Interviewer: The target is a nucleoid-associated protein from Micromonosporaceae: MSEPQQPTVEDLVAAGKAFEQQMRTAQAQLGNALVTGRSADGTVVVLASGLGQVKAVQVNPVVFDNRDAAALQDAIMQSIRAAGANAAALAREKMGPIEINLH

The starting design is an 88-residue minibinder: SNRRVTLRLIFHFKDGSKLEVDLNFDGDVSEAELEFYRTFLAILAVGVLGDDLSDEEIEDVMKSLYDSDGFNVSSDDYISVEAFIYVN

Structure prediction before any mutation:
């Protein structure tokens, strides 16, 4: 029994077109979506698009009360990392399997 | 082992105190990530200064990140906010 056939040139072109359309759709959806990144103490919040464009950064002035450099560093780092994780999760959602709606 | 980025923020307060923080991003920092950090610093500084900055002043801060390695902004509530990006 022969092995499964390798994809034809037509198969590769069709796969490339499908991928390009999926990427175009995901990019439009990500550009129109917003994600947040909030520090654990809630003092720093980043608002960004799903494509990573920063829209706003809010800093609660209470974070300055003690002049605590380590607390401020942690809050900023946590907000950035959370925003990055949420953008990545959104990108994975939009790049998921092609859904066929037959209902 | 690849491009590293350090963000430095220095806050000068009206009571004469200051607060300096460094944020280190190790690993393979992409051009898109570097753009995120530049924009983040500008918008953070504007957000900390609140409503004291006009739209024109905000635009000037944003432009300074592309023309230099840092910026300094001031308001009635703070003496200044200095921000720097170091790329290795």
């Amino acid at each position: 029994m022969s092995e499964p056939q390798q994809p034809t040139v037509e198969d590769l072109v069709a796969a490339g077109k499908a991928f390009e359309q999926q990427m175009r759709t995901a990019q439009a959806q990500l550009g129109n979506a917003l994600v947040t990144g909030r520090s654990a103490d809630g003092t720093v919040v980043v608002l960004a698009s799903g494509l990573g464009q920063v829209k706003a950064v809010q800093v609660n002035p209470v974070v300055f009360d003690n002049r605590d450099a380590a607390a401020l560093q942690d809050a900023i780092m946590q907000s950035i990392r959370a925003a990055g994780a949420n953008a990545a999760a959104l990108a994975r959602e939009k790049m998921g399997p092609i859904e066929i709606n037959l209902h | 082992s690849n491009r590293r980025v350090t963000l430095r923020l220095i806050f000068h307060f009206k009571d004469g105190s200051k607060l300096e923080v460094d944020l280190n991003f190790d690993g393979d920092v992409s051009e898109a990530e570097l753009e995120f950090y530049r924009t983040f610093l500008a918008i953070l500084a504007v957000g900390v200064l609140g409503d004291d900055l006009s739209d024109e002043e905000i635009e000037d801060v944003m432009k300074s990140l592309y023309d230099s390695d840092g910026f300094n902004v001031s308001s009635d509530d703070y003496i200044s906010v200095e921000a720097f990006i170091y790329v290795n």

Where do they meet?

Designer: On a largely hydrophobic patch of the target, which includes V54, V57 and V59, along with a helical stretch presenting F64, A69, L72, Q73, I76, M77 and I80. R67, in a loop, adds a positive charge. The binder covers this with its first two strands and first helix. All structures and binding effects here are model predictions, so experiments might show something different.

Interviewer: The binder's S17, on strand 2, hydrogen-bonds to target R67. If we make S17W, do we lose predicted affinity?

Designer: Yes, it falls sharply. Tryptophan rests against R67 without the hydrogen bond, and binder L19 loses contact with target L72. The bulky ring probably replaces a useful polar interaction while unsettling the packing nearby.

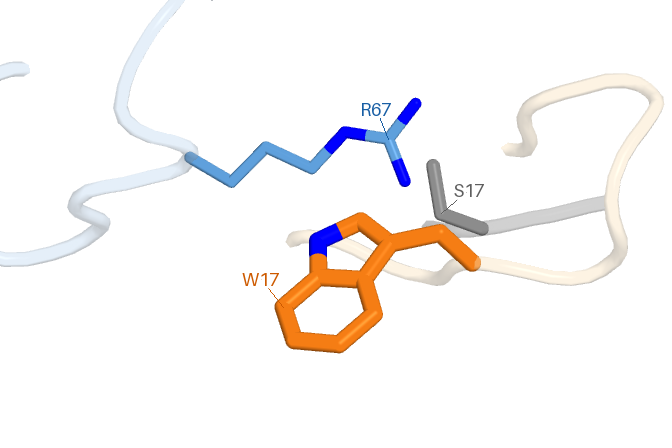
S17W beside target R67, with the old side chain gray, the new one orange and target residues blue. Each close-up shows one of several predicted models, with close polar atoms joined by dashes; the description keeps to bonds found in a majority of the models.

Interviewer: F36, on the binder's first helix, lies against target G52, V54 and I80. So if I introduce F36I, does modelled binding go down?

Designer: Yes, it drops a long way. Isoleucine reaches only G52, the binder shifts, and its F25 and L44 lose target I80 and V57, respectively. The shorter, branched side chain apparently cannot span the space the ring fills.

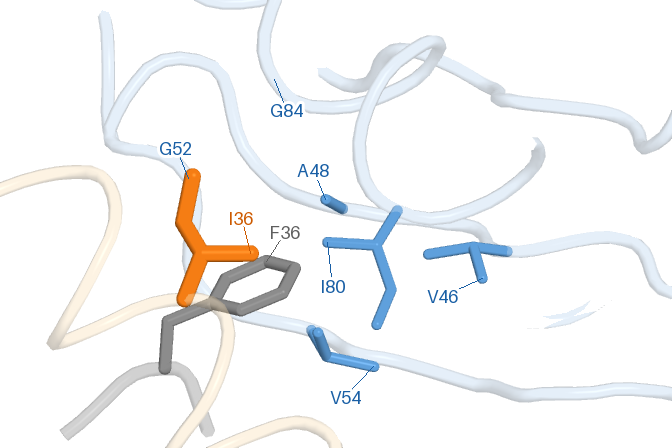
F36I among target V46, A48, G52, V54, I80 and G84.

Interviewer: Binder E20, on strand 2, only grazes target A69. Is E20Q a gain-of-affinity substitution?

Designer: No, it greatly reduces predicted affinity. Glutamine grazes A69 too, while binder L19 loses target L72 and binder F25 loses target I80. The substitution removes a negative charge, but the position's own contacts don't explain so large an effect.

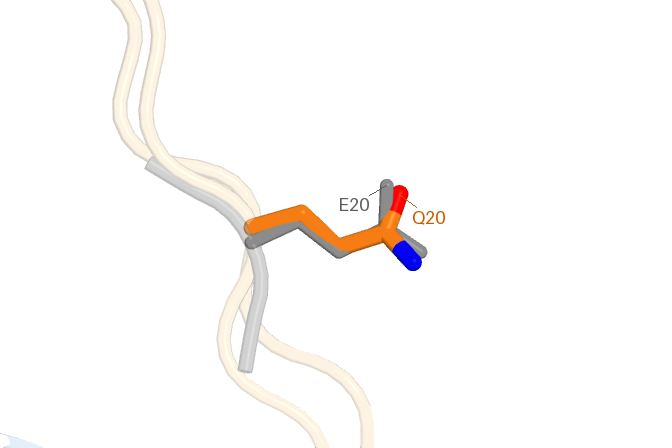
E20Q, with no target residue near enough to show.

Interviewer: L19, on the same strand, nestles among target F64, R67, A69 and L72. Is the L19P variant a poorer binder than the template, our best design so far?

Designer: Yes, it is predicted to be poorer. Proline only brushes R67 and A69, and the binder moves: its S17 now leans on R67, and its L44 leaves target V57. Proline offers less hydrophobic reach and lacks a backbone NH, so both packing and strand geometry probably suffer.

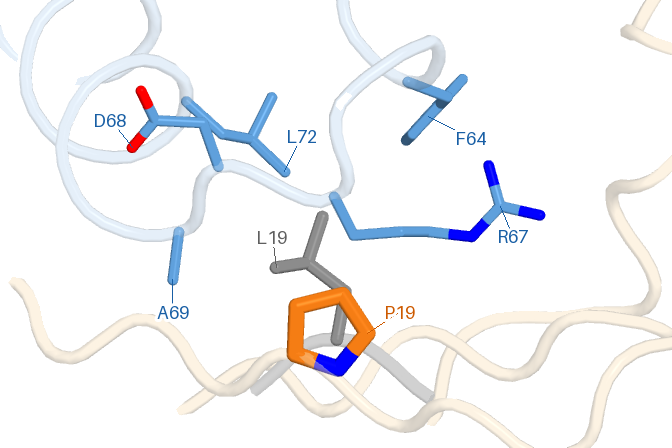
L19P with target F64, R67, D68, A69 and L72.

Interviewer: On the binder's first strand, F13 sits against target F64 and R67. If we make F13P, do we lose affinity?

Designer: Yes, predicted affinity falls steeply. The variant has no reliable placement on the target, so I can't describe new contacts. Proline likely disrupts the strand that supports this part of the interface.

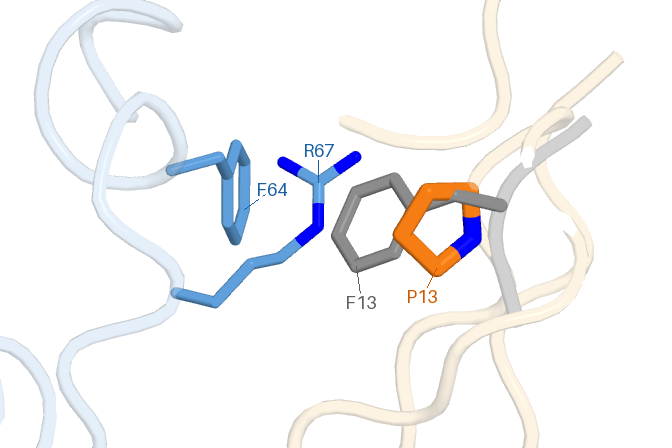
F13P laid onto the template's pose, beside target F64 and R67.

Interviewer: Y78, in a binder loop, makes only glancing contact with target F64. If I introduce Y78D, does binding go down?

Designer: No, it goes up in the prediction, and this variant becomes the template. Aspartate has no lasting contact with the target, so no new interaction accounts for the gain. A small, charged residue may simply suit this loop better than a scarcely used aromatic ring.

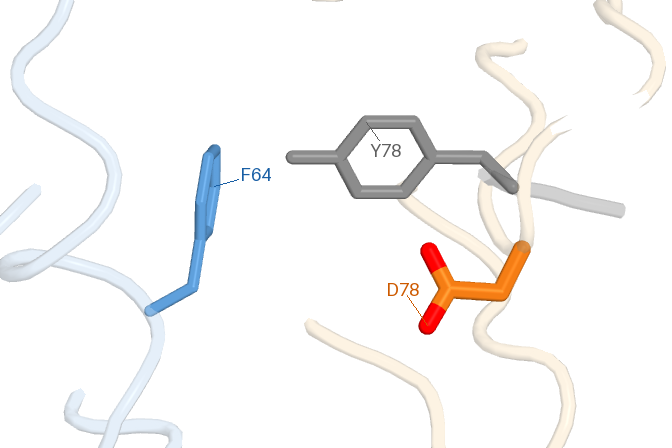
Y78D near target F64.

Interviewer: I58, on the binder's second helix, has no consistent contact with the target. Is I58R a gain-of-affinity substitution?

Designer: No, predicted affinity is essentially unchanged, and the template keeps isoleucine. Arginine doesn't engage the target either, which probably explains why such a large chemical change matters so little.

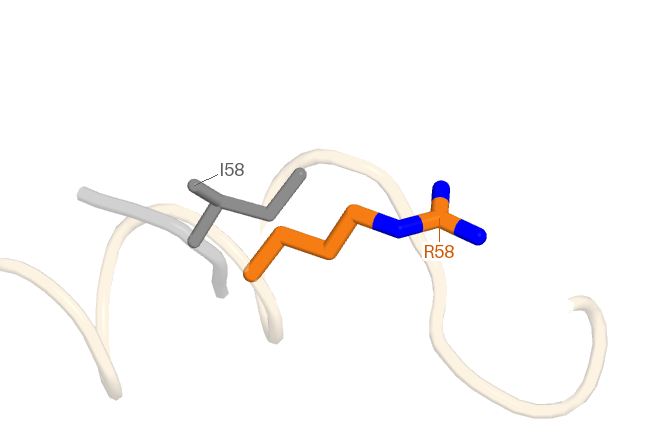
I58R, with no target residue close enough to draw.

Interviewer: Back on the binder's first helix, I43 touches target V54, A56 and V57. Is the I43A variant a poorer binder than the template?

Designer: No, it is predicted to be a better one, so I43A joins Y78D in the template. Alanine gives up V54 but keeps A56 and V57. My inference is that space is tight here, and a methyl group lets the helix sit more comfortably against the target strand.

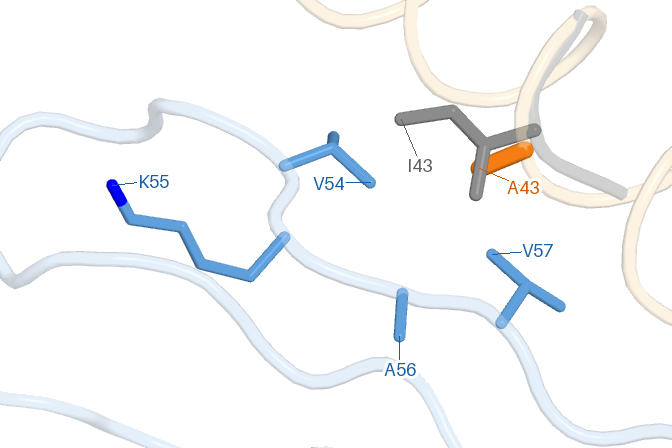
I43A facing target V54, K55, A56 and V57.

Interviewer: Binder D22, on strand 2, forms a backbone hydrogen bond with target Q73. If we make D22T, do we lose affinity?

Designer: No, computed affinity is about the same, and aspartate stays. Threonine only skims Q73, without the hydrogen bond, which suggests that bond contributes little.

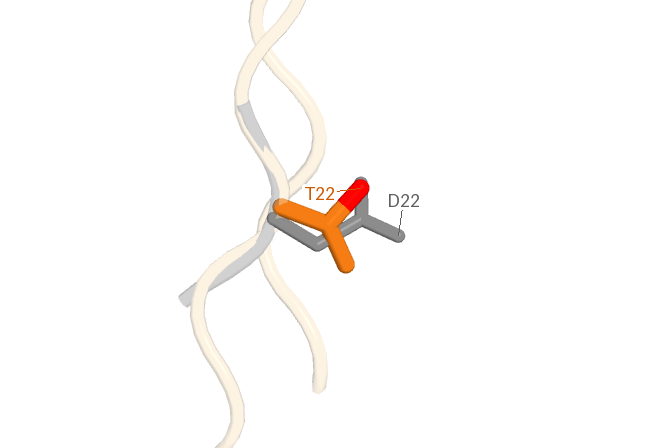
D22T, with no target residue in drawing range.

Interviewer: E35 is on the binder's first helix but makes no stable target contact. So if I introduce E35D, does binding go down?

Designer: No, it holds steady in the model, and the template is unchanged. Aspartate also stays clear of the target. With the charge preserved, a shorter side chain presumably has little to disturb.

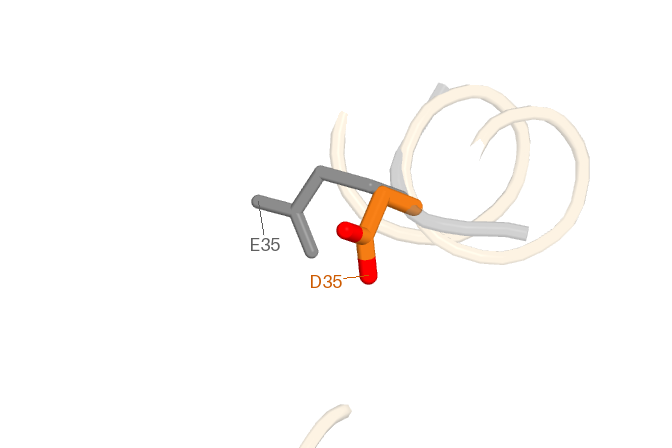
E35D, with no target residue nearby to show.

Interviewer: Return to binder L19 and its contacts with target F64, R67, A69 and L72. Is L19I a gain-of-affinity substitution?

Designer: No, predicted affinity stays level, so leucine remains. Isoleucine meets all the same residues. Set beside proline, this suggests the position needs a sizeable hydrophobic side chain that suits a strand, with some freedom in its branching.

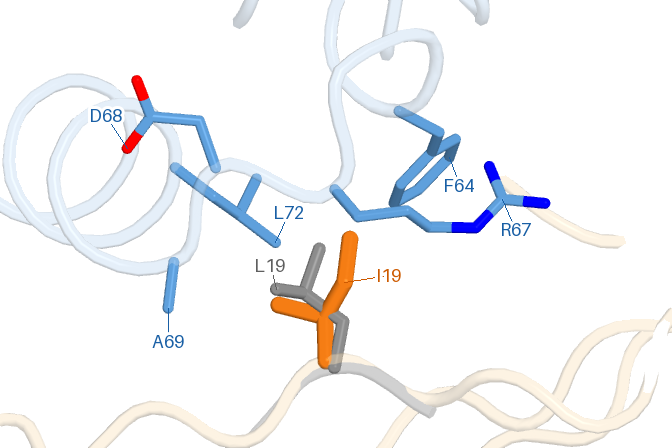
L19I among target F64, R67, D68, A69 and L72.

Interviewer: And binder E20, with its faint contact to target A69: is the E20D variant a poorer binder than the template?

Designer: No, it is modelled as equivalent and isn't carried forward. Aspartate keeps both the charge and that faint contact, so side-chain length seems unimportant here.

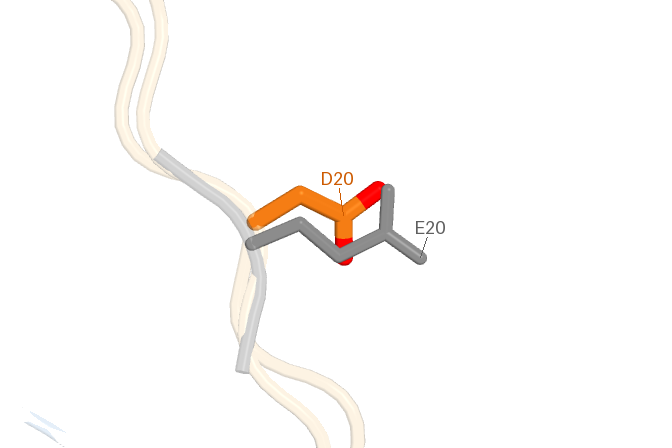
E20D, with no target residue near enough to appear.

Interviewer: In the current template, L44 on the binder's first helix contacts target V57 and I76. If we make L44M, do we lose affinity?

Designer: No, predicted affinity is kept, though leucine stays in the template. Methionine holds on to I76 and trades V57 for V59. A flexible nonpolar chain can apparently find comparable packing within the same patch.

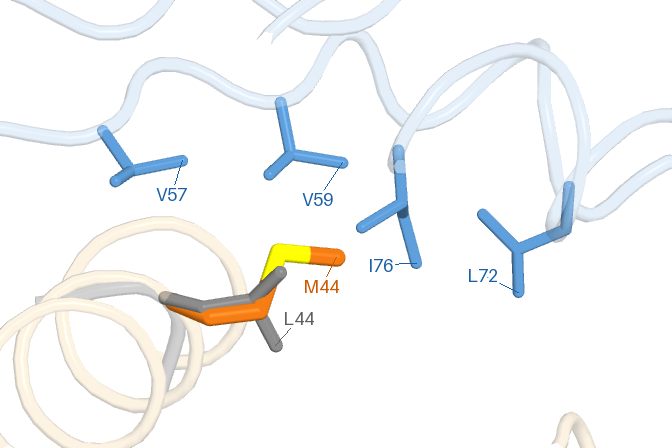
L44M with target V57, V59, L72 and I76.

Interviewer: Take binder D22 again, with its backbone bond to target Q73. If I introduce D22E, does binding go down?

Designer: No, modelled binding holds steady, and we keep D22. Glutamate just brushes Q73. As with threonine, the hydrogen bond disappears at no evident cost, so it looks dispensable.

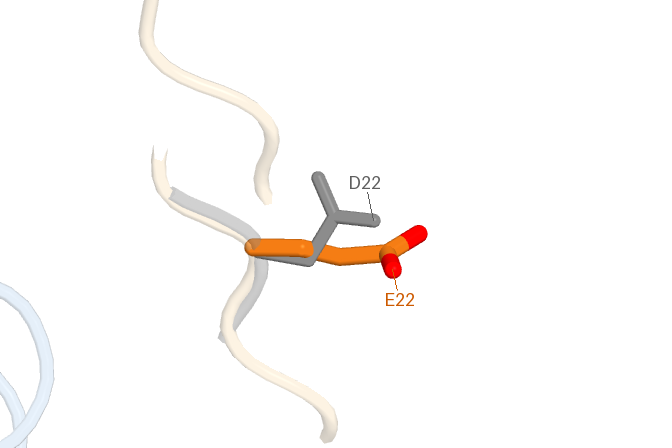
D22E, with no target residue close enough to include.

Interviewer: I79, on the binder's fourth strand, lightly touches target F64. Is I79L a gain-of-affinity substitution?

Designer: No, computed affinity hardly moves, so isoleucine stays. Leucine makes no persistent target contact, and the original touch was probably too marginal to matter.

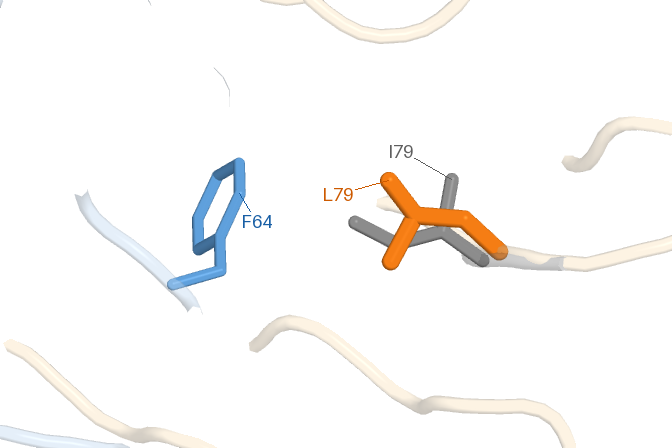
I79L near target F64.

Interviewer: Binder F13 still lies against target F64 and R67. Is the F13M variant a poorer binder than the template?

Designer: No, it is predicted to be equivalent, and the template retains phenylalanine. Methionine keeps R67 but loses F64, and binder D22's bond to target Q73 also goes. The aromatic ring seems optional, which points to backbone disruption as the likelier problem with proline.

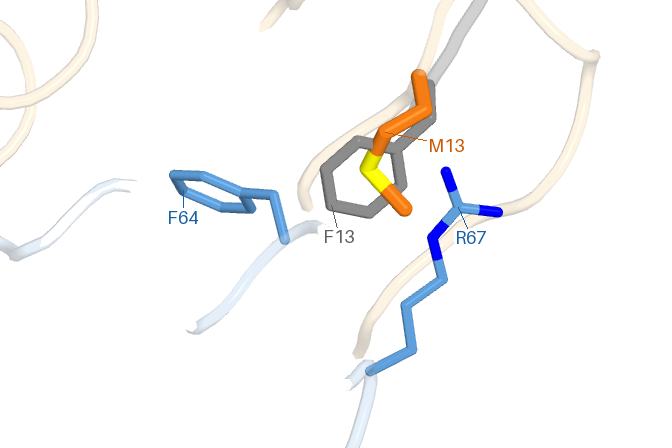
F13M beside target F64 and R67.

Interviewer: V21, on the binder's second strand, contacts target A69, L72 and Q73. If we make V21A, do we lose affinity?

Designer: No, the prediction is about the same, and valine stays. Alanine loses A69 but still reaches L72 and Q73. Binder L19 and L23 flank it and may supply enough hydrophobic cover.

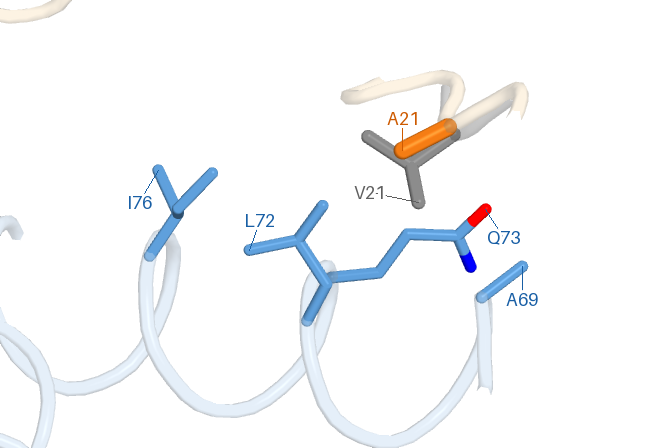
V21A facing target A69, L72, Q73 and I76.

Interviewer: Binder E20 still grazes target A69, but the template now carries Y78D and I43A. So if I introduce E20Q here, does binding go down?

Designer: No, this time predicted binding holds steady, and glutamate is retained. Glutamine grazes A69, while binder V21 loses that residue and binder D22 loses its bond to target Q73. The same substitution is very costly in the starting design, so its effect seems to depend on the background. The contacts don't show why, and I can't conclude that a negative charge is required.

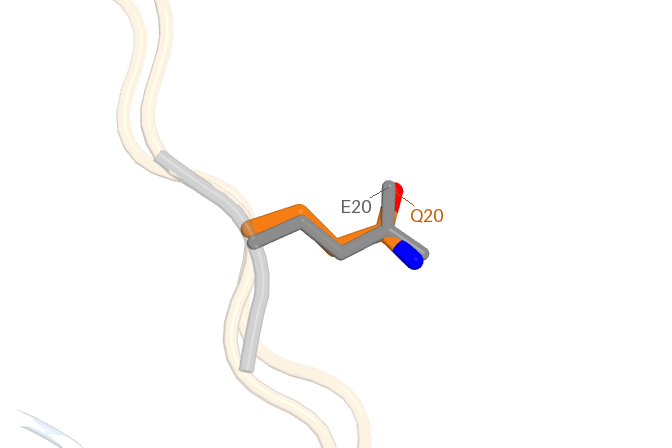
E20Q in the updated template, with no target residue close enough to draw.

Interviewer: Which design comes out best overall?

Designer: The one carrying I43A and Y78D. It is predicted to bind far better than the start, with a confidently modelled interface. Its sequence is: SNRRVTLRLIFHFKDGSKLEVDLNFDGDVSEAELEFYRTFLAALAVGVLGDDLSDEEIEDVMKSLYDSDGFNVSSDDDISVEAFIYVN

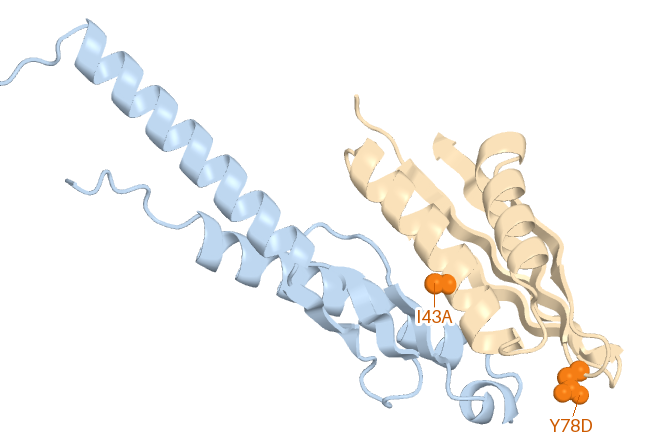
The final complex, with the target pale blue, the binder pale orange and the substituted side chains, A43 and D78, as orange spheres.

Interviewer: What does this target want from a binder?

Designer: The predictions favor broad hydrophobic coverage from two sides. On the binder's strands, F11, F13, L19, V21, L23 and F25 run along the target from F64 to I80. Position 19 takes leucine or isoleucine, 13 takes phenylalanine or methionine, and 21 can shrink to alanine. At the edge, binder D15 forms a salt bridge with target R67, and the small, polar S17 hydrogen-bonds to it.

On the binder's helix, the predictions favor a large ring at 36 against target V54 and I80, a small residue at 43 against A56 and V57, and leucine or methionine at 44. Binder T39, F40 and V48 complete that face, although they, like F11, D15, L23 and F25, are never varied. Outside the main contacts, aspartate is preferred to tyrosine at 78.

The changes to avoid, by these predictions, are proline in the contacting strands, tryptophan in place of S17, and trimming F36 to isoleucine. Glutamine at 20 calls for caution, since it is tolerated in one background and damaging in another.